# An antibody Fv against the organic hydroperoxide resistance regulator

The starting design is an antibody Fv modelled against the organic hydroperoxide resistance transcriptional regulator from Bacillota, where it sits across a surface of helices and loops.

Target sequence: MLNNELHFLLLKAFNHSNNLIIQQVYDLDLLPGQPKILEYLLEHDGTIAKNISRDHVLDKSTITSLLTRMEKQNLIVRKNQINDKRAYSIYLTEKGKESAQKVKQICGHVDDIAFKNISSEDKQQFLQTLNIIIKNLREENFQ

Starting design: VH: QVQLVQSGAEVKKPGASVKVSCKASGYTFTDSLMHWVRQAPGQGLEWMGYIYPGVNATKYNEKFRGKATMTSDTSASTAYMELSSLRSDDTAVYYCARLKEYEWDGDYWGQGTTVTVSS VL: DIVMTQSPSTLSASVGDRVTITCKASQDISDLVAWYQQKPGKAPKLLISDADKLQSGVPSRFSGSGSGTEFTLTISSLQPDDFATYFCQQTYTSSVTFGQGTKLEIK

Folding the sequences together gives this model.
Amino acid sequence: MLNNELHFLLLKAFNHSNNLIIQQVYDLDLLPGQPKILEYLLEHDGTIAKNISRDHVLDKSTITSLLTRMEKQNLIVRKNQINDKRAYSIYLTEKGKESAQKVKQICGHVDDIAFKNISSEDKQQFLQTLNIIIKNLREENFQ
Amino acid sequence: QVQLVQSGAEVKKPGASVKVSCKASGYTFTDSLMHWVRQAPGQGLEWMGYIYPGVNATKYNEKFRGKATMTSDTSASTAYMELSSLRSDDTAVYYCARLKEYEWDGDYWGQGTTVTVSS
Amino acid sequence: DIVMTQSPSTLSASVGDRVTITCKASQDISDLVAWYQQKPGKAPKLLISDADKLQSGVPSRFSGSGSGTEFTLTISSLQPDDFATYFCQQTYTSSVTFGQGTKLEIK
């Protein structure tokens, strides 16, 4: 039965979560893909595009396009690294920080909805198991 | 091969409503946002709003809040725009336009639907 | 809302002329402007994105430039097929706005 199969449950969970997030971020003047990069940069300010691409499981050209648009919108700035003039560190602007904090609050609220009536113990076990599943799938994709 | 095919011309009386359809093909309907744009006779282009298909998350130009309702049907790959309480100044051509990936500009447009409101 | 102001409203020119259409934004929008061509009875056609990025299939006689608040569309050698109305559009915010249009007429 599909309702007990991992691939179908992941599809439905992602679509429902994503739909709720989009409904709440639509008036922030953000294009698809930008919210997740903004939220990532709150924790990884000064990172490089390679890390963003790896951690979002998106190809480098897609990340480059998103970052270029975000810079034009004054959400981020790119600065040359001191030790490598061809590498850029990516920082949130003040506008970018404000937007990212709103996105983080919205995503956190959606996660709270998803875990309604689920104990902290069950939540933690589920997230732990899901991370193992992601690791297994990632390793198979890189073989 | 991307195509947006809109419903045919409509003639309505004041106070009626109309629902314009925009059927998409040649791409994954839920991957792109869609603008609705109107053009009154002899006038320029006026943005009405956009919809995120499937989710039905919408943003309206304030001028059209309460006048226009945008929806979508993912099983039919079709967006809809309904105009209520029609007046003669709602007479226009109405376009749907697919947003370019990672941009706010429209790369493919429907052929337009003429709505005529006359008594 | 970001106001886009086009000039001129109407432009008369001859085949072979170089024509320039200007669009001014009410605030700095970087290079986030699109240009559209609309022929009578037809839907708009995207010509240029991001002020100067020519779309596939658009003749090279079309070019765009500008950054900040002032943008131009140039047709280097006007052809009969270029008789149309041209619109700029800001793409800086999700609440996109169009210029009022420039009607290009052949003398």

Binder residues are marked HC (heavy chain) or LC (light chain) and numbered sequentially along each chain. Unmarked residues belong to the target. All structures and outcomes here come from computation, not from experiment.

CDR-H2 lies along the target helix bearing Asn19, Ile22, Gln23 and Tyr26. The following loop, Asp29 to Pro32, meets HC Leu33, HC Trp104 and LC Ser94. On another helix, HC Tyr102 rests against Thr62 and Leu66, while the basic pair Arg69 and Lys72 faces LC Leu32 and the acidic HC Glu103, LC Asp31 and LC Asp50. Each round mutates the best design so far and is compared with it.

## HC Thr58→Leu

HC Thr58→Leu, in CDR-H2, comes out behind in the prediction. The threonine only grazes Tyr26, and the leucine variant cannot be placed reliably on the target. A longer side chain may fit poorly at this edge.

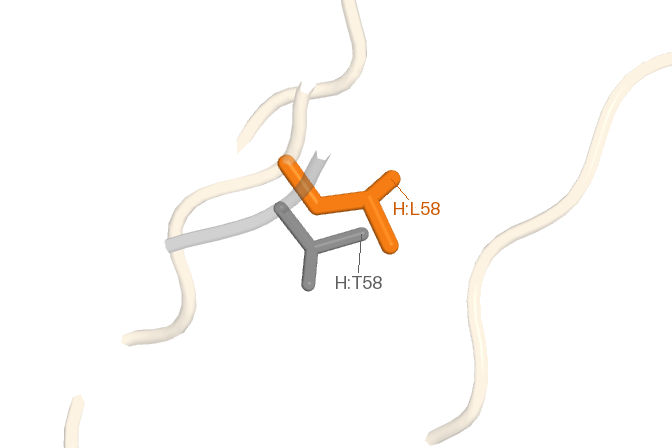
HC Thr58→Leu, with the old side chain gray and the new one orange; target residues, blue in close-ups, are too distant to appear here. In every panel, a dashed line is a polar contact in that particular model; a bond that most other predictions lack is treated as absent in the text.

## LC Ser95→His

LC Ser95→His leaves predicted binding about the same and is not kept. This CDR-L3 serine brushes Asp29, while histidine finds no lasting partner, suggesting that the position contributes little.

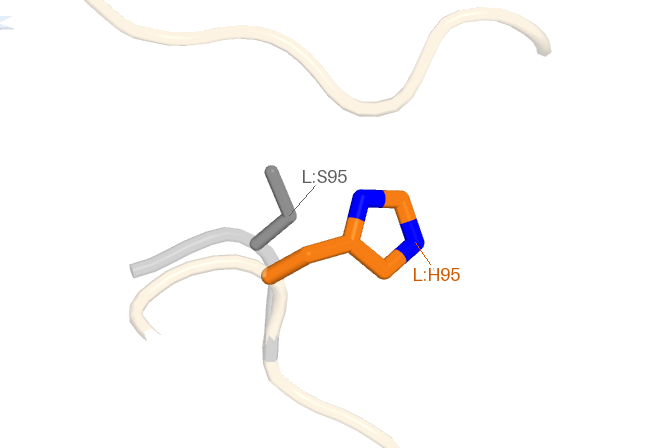
LC Ser95→His, with no target residue near enough to draw.

## HC Asn56→Asp + HC Ala57→Val

HC Asn56→Asp + HC Ala57→Val gives a poorer predicted binder. In CDR-H2, the asparagine has no stable target contact and the alanine lies against Gln23. The variant's placement is uncertain. Branched valine could crowd the helix, but the added negative charge could also be responsible.

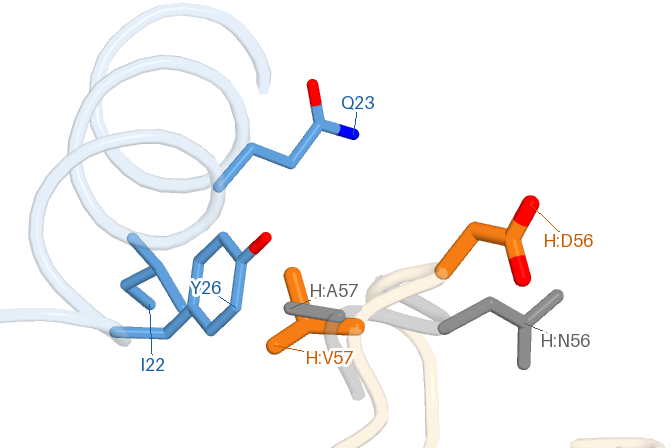
HC Asn56→Asp + HC Ala57→Val beside target Ile22, Gln23 and Tyr26.

## HC Thr58→Tyr + LC Thr93→His

With HC Thr58→Tyr + LC Thr93→His, the modelled interface deteriorates. Both threonines are peripheral, the first skimming Tyr26 and the second, in CDR-L3, skimming Asp29. Rings may be too bulky for these margins, though there is no dependable model of the variant to show it.

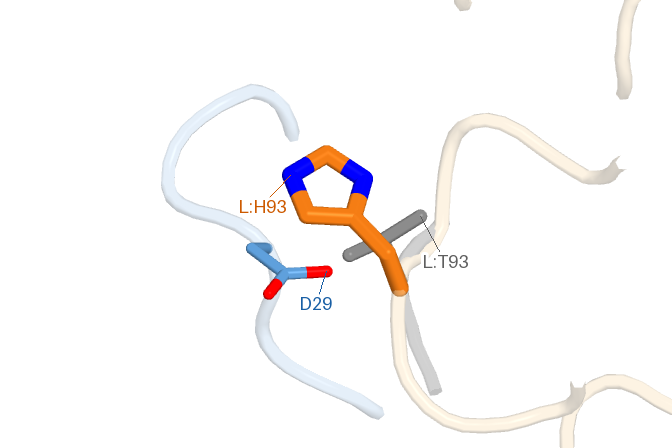
LC Thr93→His near target Asp29.

## HC Lys59→Trp + HC Glu103→Tyr

HC Lys59→Trp + HC Glu103→Tyr is predicted to weaken binding greatly. The CDR-H2 lysine lightly touches Tyr26, Asp27 and Asp29, and the CDR-H3 glutamate forms a salt bridge with Arg69. The new contacts are unresolved. Each mutation removes a charge that complements the nearby target surface, which may explain the loss.

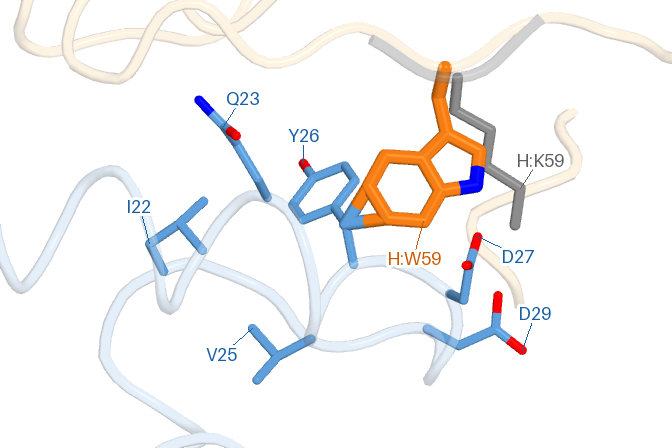
HC Lys59→Trp with target residues including Tyr26, Asp27 and Asp29.

## HC Ala57→His + LC Leu32→Arg

The prediction puts HC Ala57→His + LC Leu32→Arg far behind. The alanine sits against Gln23, and the CDR-L1 leucine against Arg69 and Lys72, whose long carbon stems suit a nonpolar neighbour. The variant has no clear binding position. Arginine plausibly repels the basic pair, and histidine may lack room.

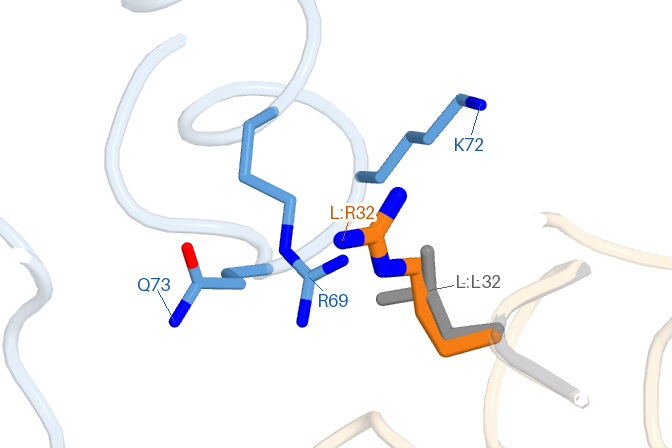
LC Leu32→Arg, overlaid on the earlier design's pose, with target Arg69, Lys72 and Gln73.

## HC Tyr50→Glu + LC Leu32→Phe

HC Tyr50→Glu + LC Leu32→Phe is expected to reduce affinity. The CDR-H2 tyrosine hydrogen bonds to the backbone of Tyr26, and a charged glutamate cannot replace its hydroxyl as a donor. Phenylalanine stays nonpolar but presents a different shape to Arg69 and Lys72. With the complex poorly defined, either could be the cause.

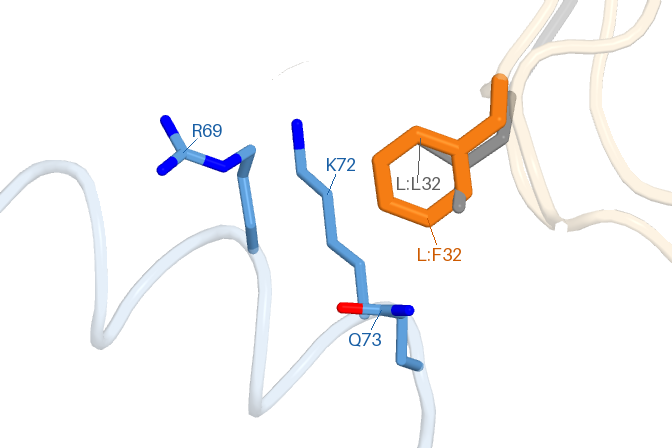
LC Leu32→Phe beside target Arg69, Lys72 and Gln73.

## HC Thr58→Ala

HC Thr58→Ala comes out ahead in the prediction and is carried forward. Alanine grazes Tyr26 just as threonine does, and the gains appear elsewhere: HC Tyr52 now meets Tyr26, HC Lys59 meets Asp27, and HC Tyr102 meets Ser65. A smaller side chain may let CDR-H2 settle closer, consistent with the losses in the variants carrying leucine or tyrosine here.

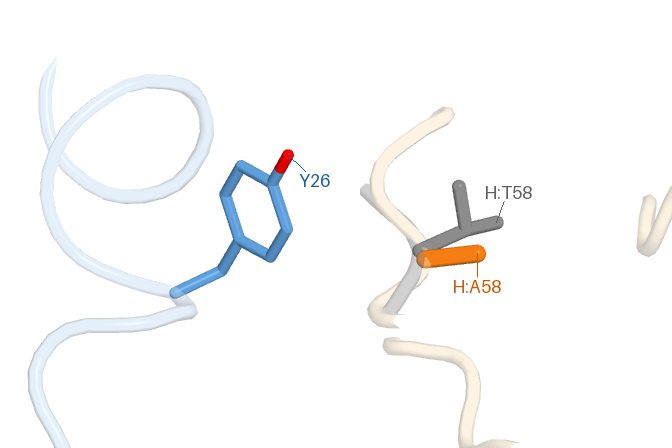
HC Thr58→Ala near target Tyr26.

## LC Ser30→Tyr + LC Thr93→Arg

LC Ser30→Tyr + LC Thr93→Arg makes a much poorer predicted binder. The CDR-L1 serine has only a glancing contact with Lys72, as the threonine does with Asp29. Although arginine could in principle pair with that aspartate, no trustworthy arrangement emerges. Added bulk at the rim is a possible reason.

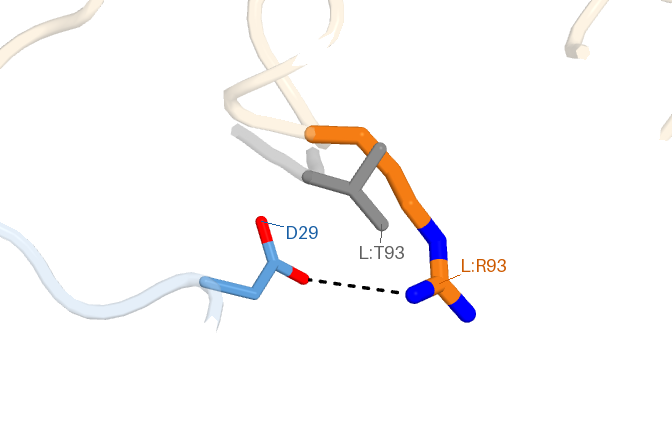
LC Thr93→Arg near target Asp29.

## LC Leu32→Lys + LC Thr93→Ala

With LC Leu32→Lys + LC Thr93→Ala, the modelled interface deteriorates sharply, and the Fv's position becomes uncertain. Lysine brings positive charge to where leucine leans on Arg69 and Lys72, so repulsion is again plausible. Trimming the threonine beside Asp29 may also contribute.

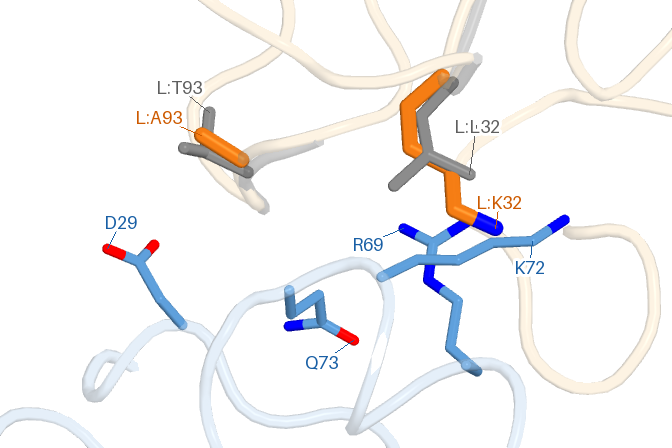
LC Leu32→Lys + LC Thr93→Ala, overlaid on the earlier design's pose, with target Asp29, Arg69, Lys72 and Gln73.

## HC Asn56→Gly + LC Thr91→Arg

HC Asn56→Gly + LC Thr91→Arg is predicted to strengthen binding, and both mutations are kept. Neither residue at HC 56 steadily touches the target. LC 91, in CDR-L3, retains its hydrogen bond to Arg69, which is made through the backbone.

The contacts that change are in CDR-H3. HC Glu101 and HC Tyr102 now rest on Leu31, and the HC Glu101 backbone hydrogen bonds to Arg69. HC Glu103 loses its salt bridge with Arg69, and HC Trp104 leaves Leu30 and Leu31. The loop appears to reseat, but neither mutation can be credited alone.

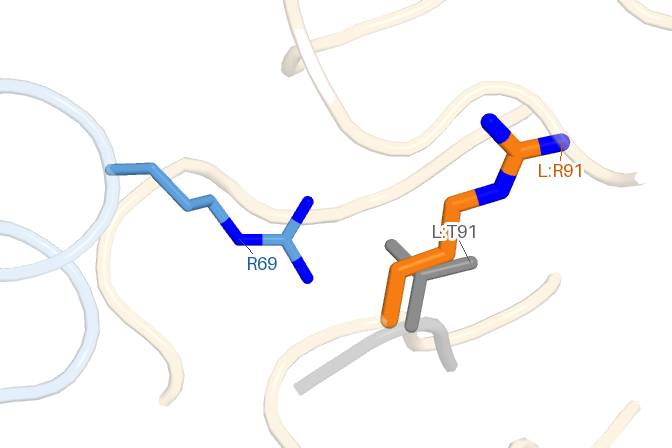
LC Thr91→Arg beside target Arg69.

## HC Tyr50→Gly

HC Tyr50→Gly falls far behind in the prediction. Glycine removes both the ring and the hydroxyl that reaches the Tyr26 backbone, and the variant lacks a well-defined placement. As a lone mutation, it points to the tyrosine's importance, whether for that hydrogen bond or for supporting CDR-H2.

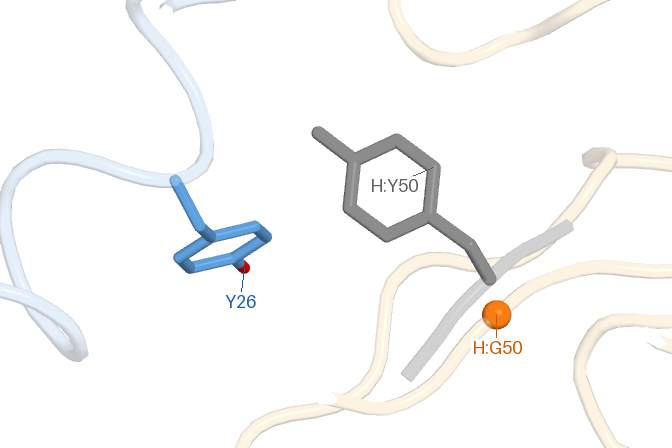
HC Tyr50→Gly near target Tyr26.

## HC Val55→Ser + LC Leu32→Tyr

HC Val55→Ser + LC Leu32→Tyr is expected to reduce affinity substantially. The CDR-H2 valine covers Asn19 and Ile22, and the leucine still lies against Arg69 and Lys72. Their replacements cannot be located with confidence. Polar serine may suit Ile22 poorly, and tyrosine, like phenylalanine, may be too large for the leucine's place.

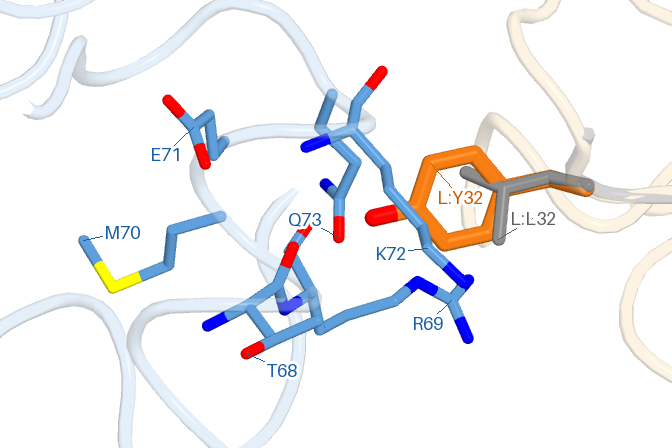
LC Leu32→Tyr, overlaid on the earlier design's pose, with target Thr68 through Gln73.

## HC Leu33→Ser + LC Tyr92→Phe

HC Leu33→Ser + LC Tyr92→Phe yields a far poorer predicted binder. In CDR-H1, leucine presses against Pro32, whereas serine holds no consistent contact. In CDR-L3, phenylalanine still rests on Gln73 but lacks the tyrosine's hydrogen bonds to the Gln73 backbone and Lys95.

HC Tyr52 also leaves Pro32, and HC Glu103 loses a backbone hydrogen bond to Ser65, although HC Val55 gains contact with Gln23. Both uncovering Pro32 and removing the hydroxyl could matter.

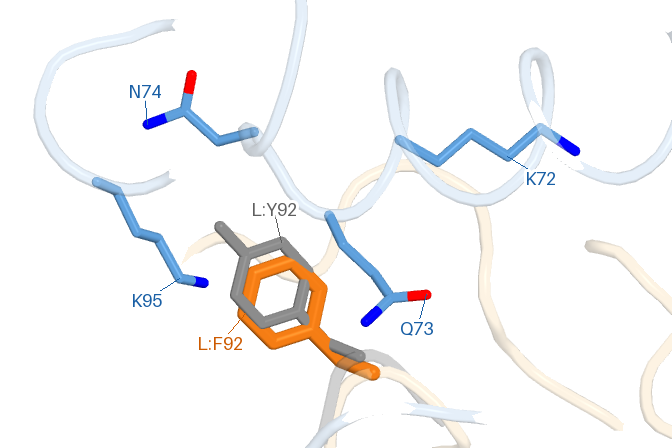
LC Tyr92→Phe with target Lys72, Gln73, Asn74 and Lys95.

## HC Val55→Ala + LC Ser94→Thr

With HC Val55→Ala + LC Ser94→Thr, the modelled interface improves greatly, and both mutations are kept. Alanine preserves the contacts with Asn19 and Ile22 and adds a backbone hydrogen bond to Gln23, perhaps because it allows a closer approach.

In CDR-L3, threonine keeps serine's backbone and side-chain hydrogen bonds to Asp29 and also nestles against Asp29, Leu30 and Leu31, plausibly through its extra methyl group. HC Tyr52 gains a hydrogen bond to the Leu30 backbone. Each mutation's share of the gain is unknown.

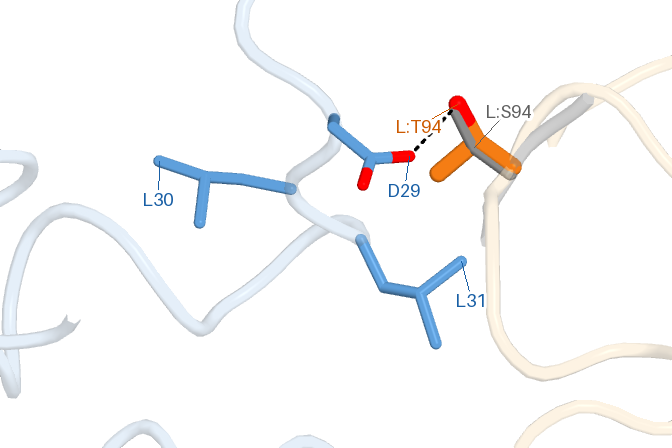
LC Ser94→Thr beside target Asp29, Leu30 and Leu31.

## The final design

The best design overall carries HC Val55→Ala + HC Asn56→Gly + HC Thr58→Ala + LC Thr91→Arg + LC Ser94→Thr. It is a far better predicted binder than the start, and its interface is modelled with confidence.

Final sequence: VH: QVQLVQSGAEVKKPGASVKVSCKASGYTFTDSLMHWVRQAPGQGLEWMGYIYPGAGAAKYNEKFRGKATMTSDTSASTAYMELSSLRSDDTAVYYCARLKEYEWDGDYWGQGTTVTVSS VL: DIVMTQSPSTLSASVGDRVTITCKASQDISDLVAWYQQKPGKAPKLLISDADKLQSGVPSRFSGSGSGTEFTLTISSLQPDDFATYFCQQRYTTSVTFGQGTKLEIK

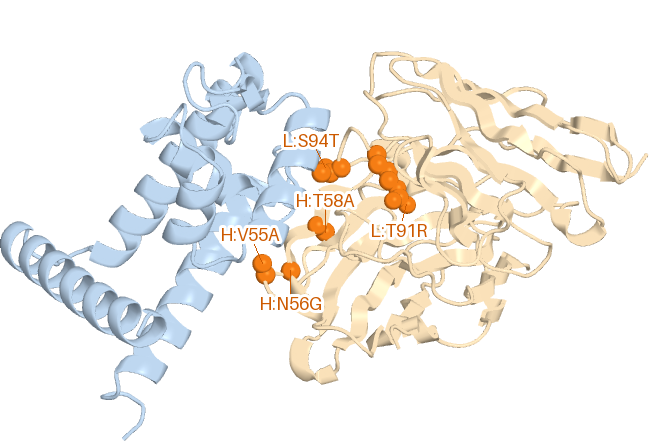
The whole final complex, with the target pale blue, the binder pale orange and side chains that differ from the start as orange spheres.

## What this target wants from a binder

Along the helix from Asn19 to Tyr26, the predictions favor tyrosines at HC 50 and 52, which hydrogen bond to the target backbone, and small residues from HC 55 to 58. Lone mutations directly support HC Tyr50 and HC Ala58, while the other preferences rest on paired mutations and modelled contacts.

At the loop from Asp27 to Pro32, they favor HC Lys59 near the acidic residues, nonpolar HC Leu33 on Pro32, and LC Thr94 for combined hydrogen bonding and packing. Across Thr62, Ser65 and Leu66, the aromatic HC Tyr102 and HC Trp104 provide cover. Around Arg69, Lys72 and Gln73, the favored arrangement has LC Leu32 against the basic side chains, LC Asp31 and LC Asp50 paired with Lys72, backbone hydrogen bonds to Arg69, and LC Tyr92 on Gln73.

The predictions disfavor bulk at HC 57, HC 58 and LC 93, positive or aromatic side chains at LC 32, and stripping down HC Tyr50 or HC Leu33.